# Side-chain swaps in a nanobody against a DUF2653 protein

The target was the DUF2653 domain-containing protein from Peribacillus deserti.

Target sequence: MEILFNEQDLIDSLCVYTSLRENIPPEQVQADLGYDQEYGFSASSLAYGRTLRFDEQDMIDAVADYLQEYHQFRPDSLHVKFSYLEEDGIAAVIQVNNSY

Starting nanobody, numbered sequentially rather than by an antibody scheme: QVQLQESGGGLVAAGGSLRLSCAASGNIFSIKTTGWYRQAPGKERELVASIASDGIIIYADSVKGRFTISRDNAKNTVYLAMASLKPEDTAVYYCAASRLGLPGYGPGDEGYYDYWGQGTQVTVSS

Folding the sequences together gives this model.
């Protein structure tokens, strides 16, 4: 099965990810996504004047943590792939493996 | 209590399109996830697609790129737009809804869903 994350879903996952690690309410976190054709996918969050930087693995971890917390998926069953399209922005497709 | 009513099933030629509707009534504000399942004769019931209140969408691999799930909150209705239909899509299609997930179940598991519609037949002729 395949799970779809749009740009807002990815932003929400990073806000929650930042919230849990910094002990900040997620509504106080602003997240931004980035794509560079040479350097790939990245993100940042801003809360209380402090900026955190995320690489692609951090973004994968945020998606997996979100799906585990709110949708009861096992993180080790998930394979996350990011994409960028000019009209759609940054998105993710998550493949779910049902193997035990 | 939540009641689900499917509509939009019928006979369609291969390569054709159809749109299913699932209208929800009753205590609809408790619904976390709405999904479509299907069951072909002699087969187990399988997930087709689901949409959660946070906007997360799931598709079965067999319908990816051909089917689209969407929600109209004003009408309390979830749609399944089916395109490029194949004879193997022939089944009874069920709408299902969940309030809160049970521990150990996710949107891909039948046990996750508390409410089920009566089903609507989709038949795709070759």
């Amino acid at each position: 099965m395949e799970i779809l994350f749009n740009e807002q879903d990815l932003i929400d996952s990073l806000c929650v990810y930042t919230s849990l690690r910094e002990n900040i309410p997620p509504e106080q976190v602003q997240a931004d996504l980035g794509y560079d054709q040479e350097y790939g996918f990245s993100a940042s969050s801003l809360a209380y004047g402090r900026t955190l930087r995320f690489d692609e693995q951090d973004m994968i971890d945020a998606v997996a943590d979100y799906l585990q917390e709110y949708h009861q998926f096992r993180p080790d069953s998930l394979h996350v792939k990011f994409s960028y399209l000019e009209e759609d922005g940054i998105a993710a497709v998550i493949q779910v493996n049902n193997s035990y | 209590q939540v009641q689900l009513q499917e509509s939009g099933g019928g006979l369609v030629a291969a390569g054709g399109s159809l749109r299913l509707s699932c209208a929800a009534s009753g205590n609809i504000f408790s619904i976390k996830t709405t999904g479509w399942y299907r069951q072909a004769p002699g087969k187990e019931r399988e997930l087709v697609a689901s949409i959660a209140s946070d906007g997360i969408i799931i598709y079965a691999d067999s319908v990816k790129g051909r089917f689209t799930i969407s929600r109209d909150n004003a009408k309390n209705t979830v749609y399944l737009a089916m395109a490029s239909l194949k004879p193997e899509d022939t089944a009874v299609y069920y709408c299902a809804a969940s309030r809160l997930g049970l521990p150990g179940y996710g949107p891909g598991d039948e046990g996750y869903y508390d409410y089920w519609g009566q089903g609507t037949q989709v038949t795709v002729s070759s």

However believable they look, all structures and binding outcomes here were computed, not measured.

1. The first mutant combined D54Q in the binder's CDR2 with G106K in CDR3. D54 had hydrogen-bonded to target Y66 and H71, while G106 only grazed target H71 and Q72. The pair ranked far worse than the starting design, which remained the incumbent. No reliable binding pose emerged. Losing the aspartate's hydrogen bonds was a plausible cause, though the lysine could also have contributed.

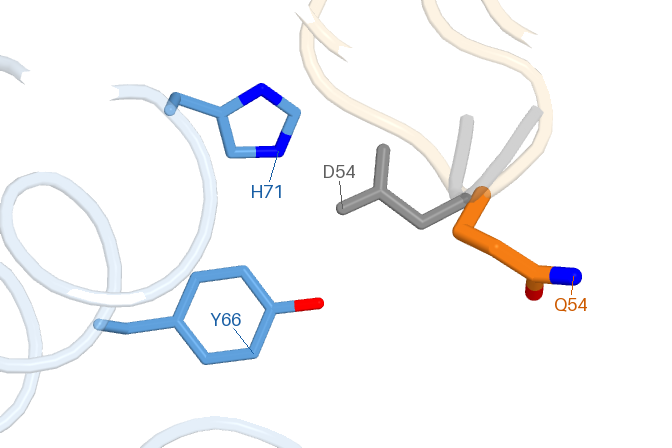
D54Q laid onto the earlier design's pose, with the old side chain in gray, the new one in orange and target Y66 and H71 in blue. In every panel, a dashed line is a polar contact in that particular model; a bond that most other predictions lack is treated as absent in the text.

2. Y59R in CDR2 came with Y105L in CDR3. Y59 had shared a backbone hydrogen bond with target strand residue E2 and leaned on target L4, while Y105 brushed target Q72. This mutant ranked better and became the incumbent. R59 kept the tyrosine's contacts and added a salt bridge to E2, and L105 settled against target M1 and F73. Elsewhere, binder I57 gained packing with L4, and binder K32 lost its hydrogen bond to the target Y70 backbone. Both charge pairing and nonpolar contact may have helped.

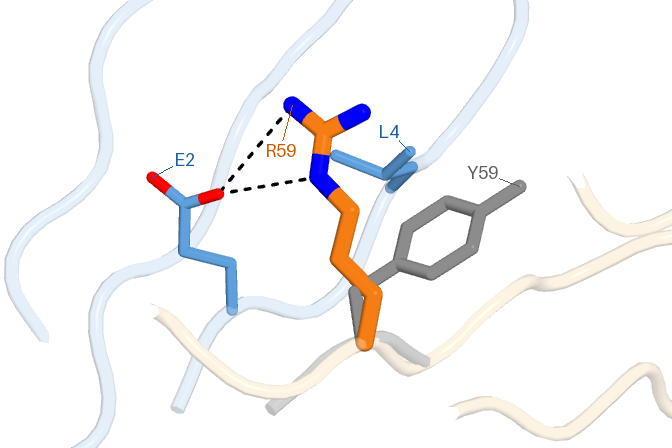
Y59R beside target E2 and L4.

3. Next came I56F in CDR2 and G101R in CDR3. I56 had nestled among target F5, D9 and Y66, whereas G101 hardly reached target H71 and Q72. The swaps were predicted to impair binding severely, and the complex could not be modelled with confidence. A phenyl ring may have been too bulky for this spot between strand and helix, but its effect could not be separated from the arginine's.

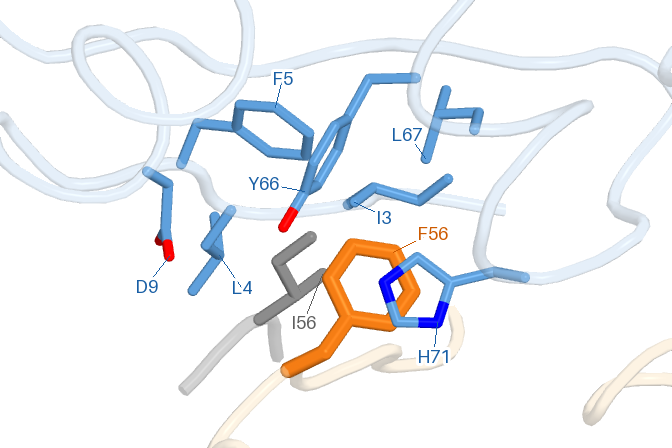
I56F among target F5, D9, Y66, H71 and their neighbours.

4. I58V shortened a CDR2 side chain that rested on target M1, and L102S replaced a CDR3 leucine that lay against target H71. The mutant outperformed the incumbent in silico, so both swaps were kept. V58 contacted target M1, I3 and F73, S102 had no lasting partner, and binder K32 regained its bond to target Y70. The smaller valine possibly seated better on this hydrophobic patch, although neither swap was tested alone.

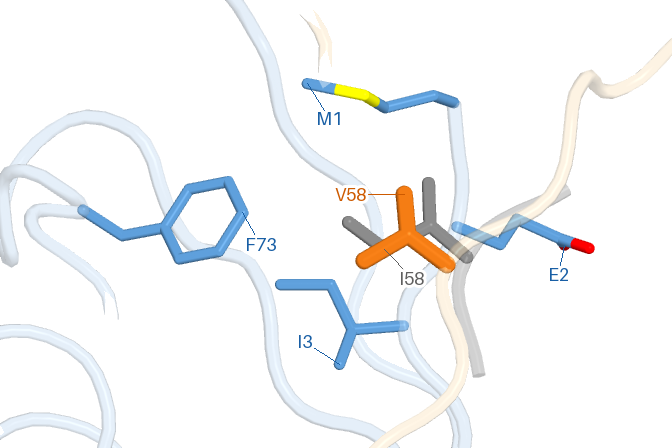
I58V with target M1, E2, I3 and F73.

5. R59Y alone restored the tyrosine where arginine had bonded to target E2 and touched target L4. It ranked worse. The backbone hydrogen bond and the L4 contact survived, but the salt bridge disappeared, as did binder I57's packing against L4. This single swap suggested that a positive charge facing E2 was worth more than an aromatic ring.

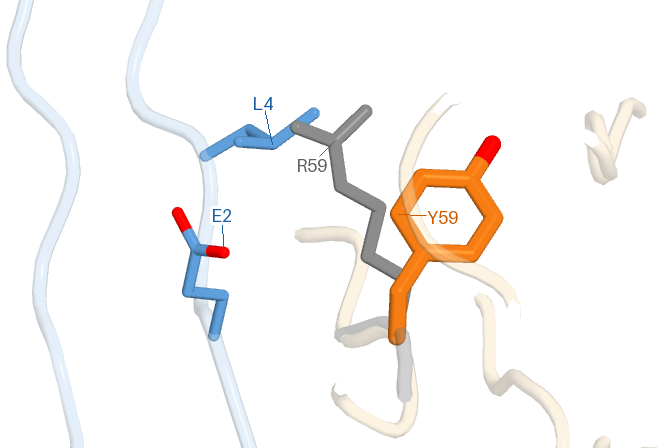
R59Y next to target E2 and L4.

6. D54A removed the binder carboxylate that hydrogen-bonded to target Y66 and H71, both helix residues. The mutant underperformed the incumbent by a wide margin in silico and yielded no trustworthy pose. Alanine's methyl group cannot accept hydrogen bonds, so the result pointed to those bonds as an anchor for CDR2.

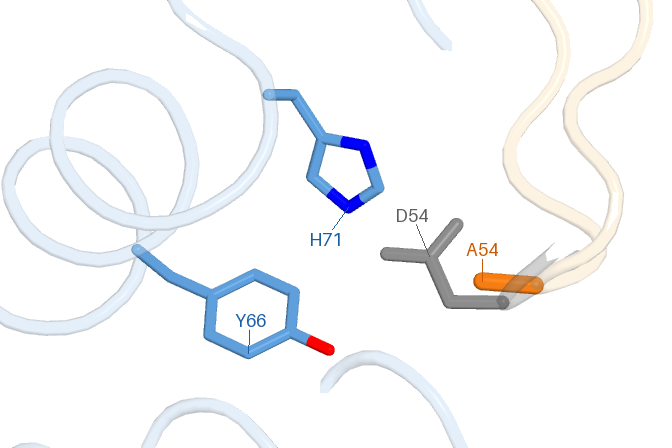
D54A facing target Y66 and H71.

7. D54L put leucine in place of the same aspartate, the partner of target Y66 and H71. This was predicted to impair binding greatly, and again no dependable pose was found. Leucine roughly shares aspartate's branched shape, so filling the space without the polar chemistry was apparently not enough.

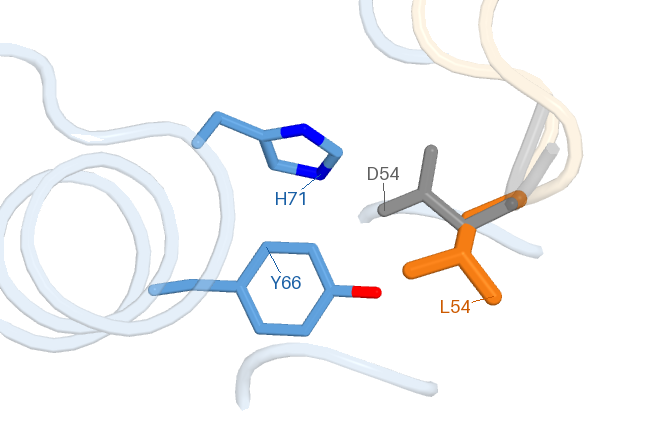
D54L with target Y66 and H71.

8. Two CDR2 swaps followed, A52L and I57L. A52 had just skimmed target H71, and I57 had met target L4 through both packing and a backbone hydrogen bond. The mutant ranked better and took over as incumbent. L52 now lay against H71, L57 preserved both interactions with L4, and binder framework residue L47 reached target M1. Binder K32 lost its bond to target Y70, and binder I56 its contact with H71. Fuller coverage of the histidine ring by L52 was a likely source of the gain.

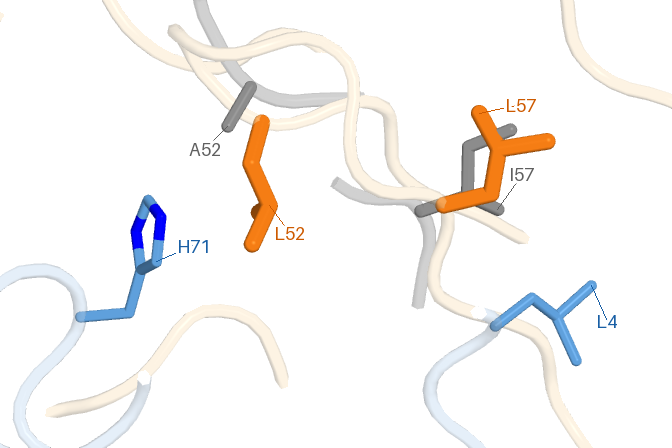
I57L and A52L alongside target L4 and H71.

9. S53G in CDR2 was paired with G108R in CDR3. The old residues had made only faint contact, S53 with target H71 and G108 with target M1. In silico, the pair underperformed the incumbent. G53 had no stable contact, while R108 rested against M1 and hydrogen-bonded to target N98. These added contacts did not explain the decline. A looser CDR2 or the loss of glycine's flexibility in CDR3 might have outweighed them.

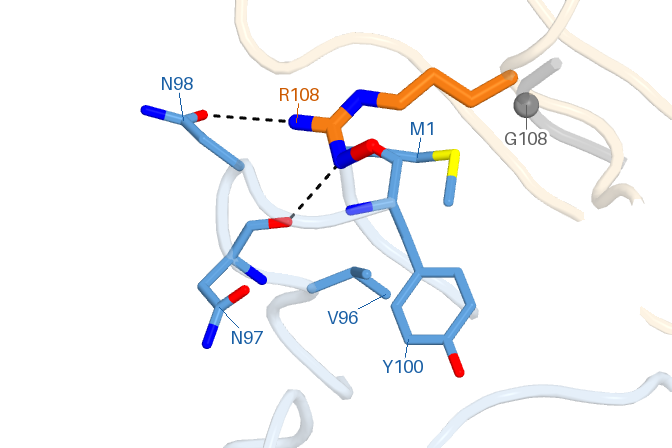
G108R near target M1, V96, N97, N98 and Y100.

10. S53T and D54T placed adjacent threonines in CDR2, where S53 had grazed target H71 and D54 had bonded to target Y66 and H71. The mutant ranked far worse. T53 found no consistent partner, and T54 held H71 but not Y66. A short, neutral hydroxyl side chain probably could not stand in for the carboxylate, though T53 may have added to the cost.

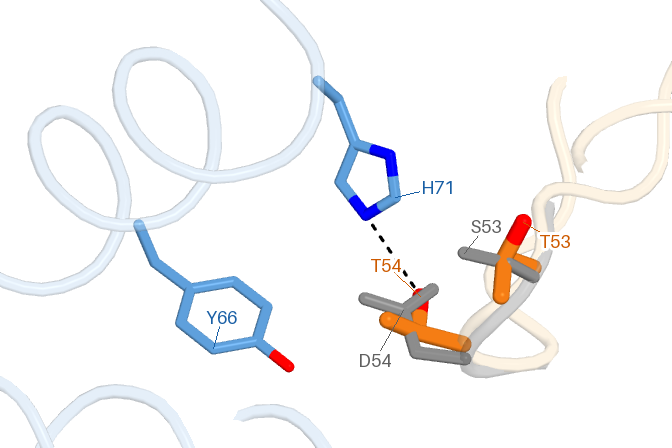
D54T and S53T opposite target Y66 and H71.

11. L57N was tried with G108F. Binder L57 had lain against target L4 and bonded to its backbone, while G108 had brushed target M1. Together they were predicted to impair binding sharply. N57 retained both kinds of L4 contact, and F108 spread over target M1, I3, F73 and V96, but binder V58 lost M1. The ring may have competed with V58 for that patch, or the polar asparagine may have been a poor neighbour for L4.

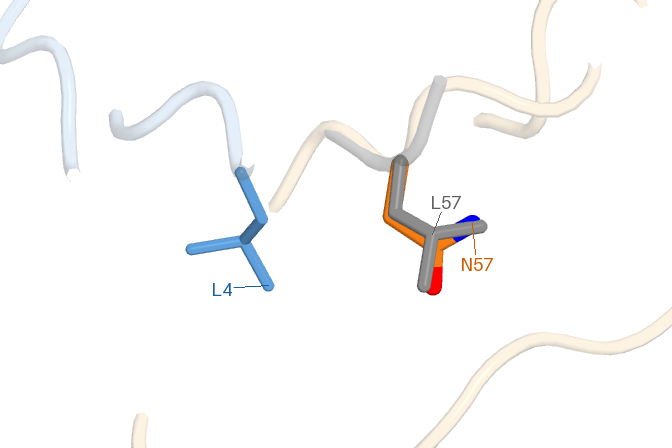
L57N against target L4.

12. This mutant joined R59Y to G108F, changing the binder arginine that engaged target E2 and L4 and the glycine at the edge of target M1. It ranked far worse than the incumbent. Position 59 lost its salt bridge, and F108 covered target M1, I3 and F73. Binder P107 shifted from target F73 to H71, and binder K64 gained packing with E2. R59Y alone had cost less on an earlier incumbent, which cast suspicion on F108, perhaps for disturbing how CDR3 sat.

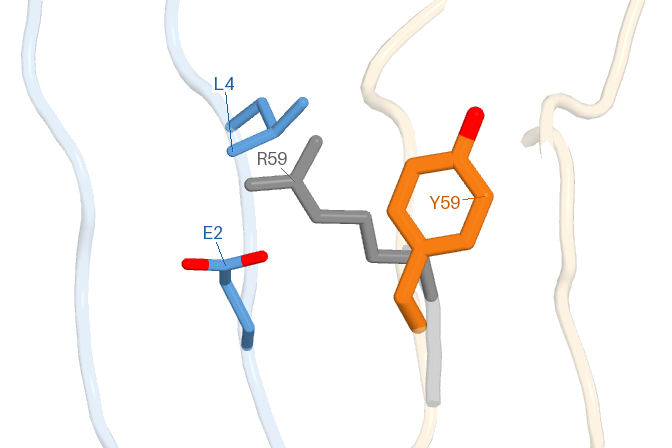
R59Y shown with target E2 and L4.

13. L52S exchanged the binder leucine covering target H71 for a small polar residue. The swap was predicted to impair binding. Serine scarcely reached the histidine, and although binder I56 regained H71 and binder K32 its bond to target Y70, these evidently did not compensate. The result supported a real contribution from the leucine introduced in mutant 8.

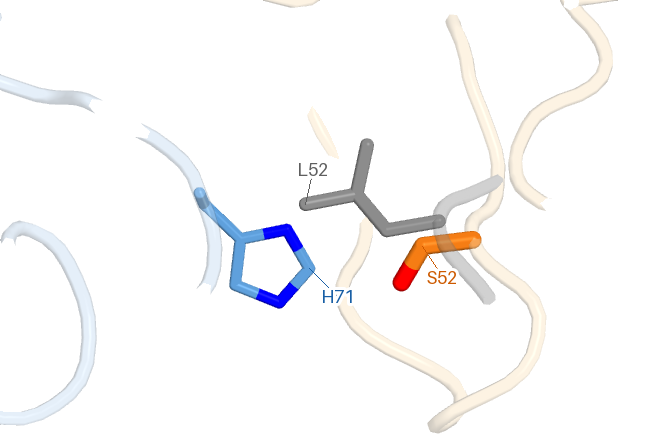
L52S beside target H71.

14. G106T added a side chain at a CDR3 position that had no persistent contact with the target. It was predicted to improve binding and was carried forward. T106 sat against target F73, and binder S102 gained a backbone hydrogen bond with target Q72, while binder V58 lost touch with target I3. The small, branched threonine probably supplied useful packing and may also have steadied the loop.

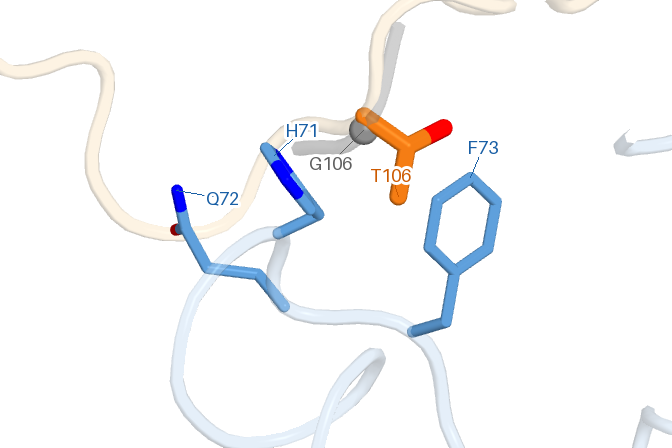
G106T with target H71, Q72 and F73.

15. I56N put an amide where the binder's isoleucine had nestled against target F5 and Y66. The mutant heavily underperformed the new incumbent in silico. N56 kept F5 and hydrogen-bonded to target D9 but gave up Y66, and binder S102 lost its bond to target Q72. Binder D54, V58 and K64 gained packing with target Y66, I3 and E2, respectively. The new hydrogen bond likely could not repay the cost of placing a polar group between aromatic rings.

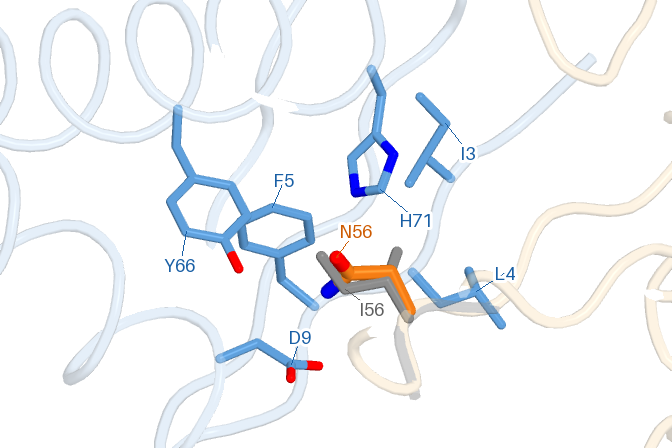
I56N amid target I3, L4, F5, D9, Y66 and H71.

16. L52Q replaced the binder leucine on target H71 with a polar residue of similar bulk. It ranked worse. Q52 still lay against H71, and binder V58 regained target I3, so no lost contact accounted for the drop. Taken with L52S, this implied that the position needed nonpolar surface as well as reach.

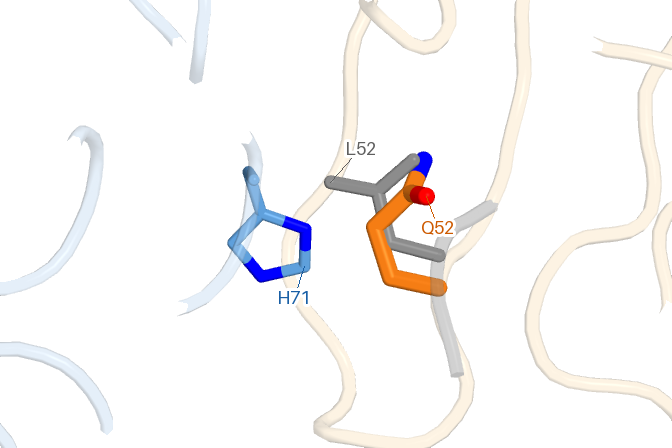
L52Q next to target H71.

17. R59Y and L105Y reversed both swaps of mutant 2. In the incumbent, R59 engaged target E2 and L4, while L105 by now only skimmed target H71 and Q72. The double reversion underperformed in silico. Y105 made a backbone hydrogen bond with Q72 as binder S102 lost its own. The salt bridge from position 59 vanished, along with binder L57's packing against L4, although binder V58 and K64 gained packing with target I3 and E2. The resemblance to mutant 5 suggested that losing arginine could explain much of the result.

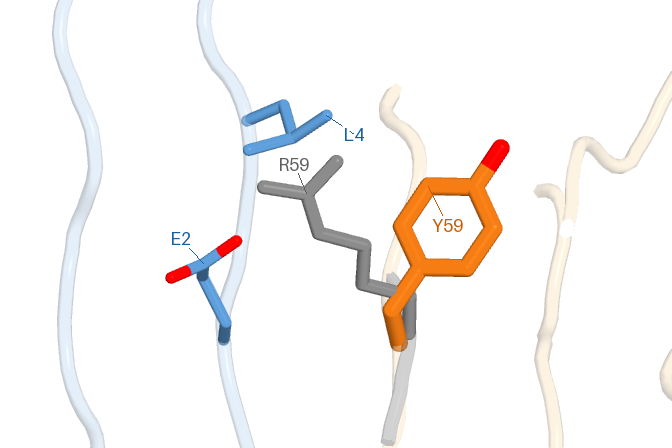
The R59Y reversion at target E2 and L4.

18. R59N accompanied T106F. Binder R59 had paired with target E2 and rested on target L4, and T106 had touched target F73. The mutant ranked far worse. N59 kept only the backbone hydrogen bond, while F106 contacted target M1 and F73. Binder S102 lost its bond to target Q72, and binder V58 regained target I3. Stripping both charge and packing from position 59 was a likely cause, though the large ring may also have displaced CDR3.

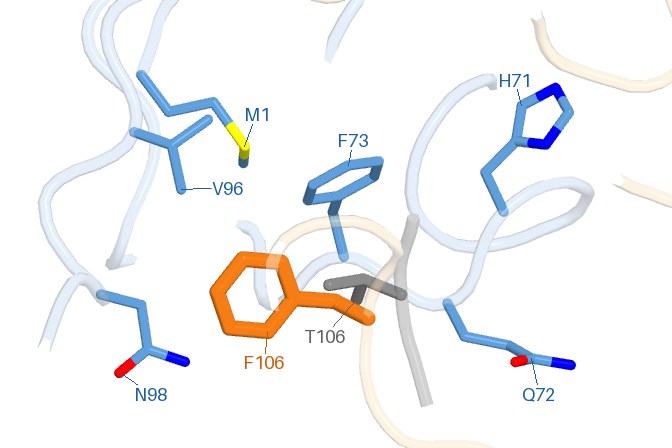
T106F near target M1, H71, Q72, F73, V96 and N98.

19. D54S substituted a hydroxyl for the binder carboxylate that bridged target Y66 and H71. It was predicted to impair binding markedly. S54 bonded to H71 alone, and binder V58 picked up target I3. As a single swap, it reinforced the reading of mutant 10: a bond to H71 seemed insufficient without the Y66 bond, the negative charge, or both.

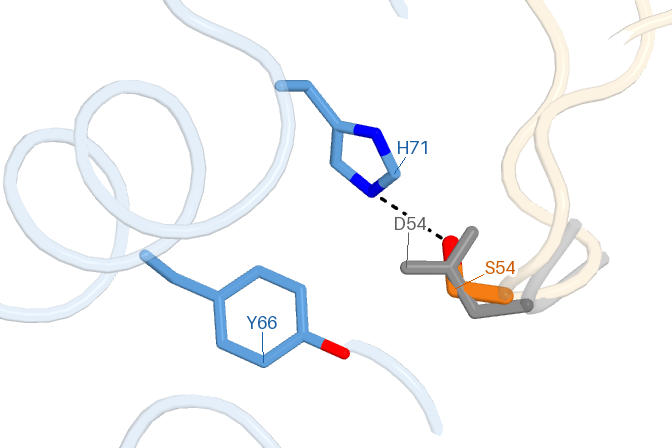
D54S opposite target Y66 and H71.

The best design overall was mutant 14, which carried A52L, I57L, I58V, Y59R, L102S, Y105L and G106T. It ranked far better than the starting nanobody, and its interface was predicted with confidence.

Final sequence: QVQLQESGGGLVAAGGSLRLSCAASGNIFSIKTTGWYRQAPGKERELVASILSDGILVRADSVKGRFTISRDNAKNTVYLAMASLKPEDTAVYYCAASRLGSPGLTPGDEGYYDYWGQGTQVTVSS

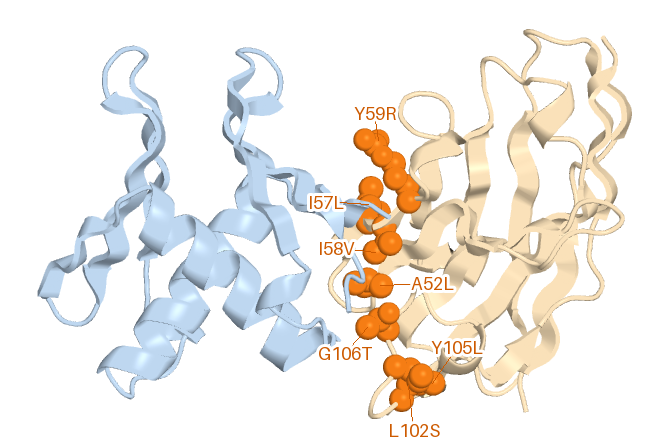
The whole final complex, with the target in pale blue, the binder in pale orange and the side chains that differ from the start as orange spheres.

For this target, the predictions favored an interface carried by CDR2, with the backbones of binder residues 57 and 59 bonded to the target strand at L4 and E2. They favored aspartate at binder position 54 to bridge target Y66 and H71, and arginine at 59 to pair with E2, which binder K64 also salt-bridged. Around those polar anchors they preferred aliphatic binder side chains: L52 on target H71, I56 against target F5 and Y66, L57 on target L4 and V58 on target M1. The swaps at 57 and 58 were never isolated. In CDR3, the favored arrangement set the compact T106 and P107 against target F73, with backbone hydrogen bonds linking binder S102 and G104 to target Q72.

The predictions argued against replacing binder D54, removing the charge at 59, or putting polar residues at 52 or 56. Large side chains at 56, 106 and 108 also appeared only in mutants that ranked lower, though always alongside another swap. Extra contacts alone did not reliably improve predicted binding, and the favored designs added theirs while keeping the CDR2 anchors intact.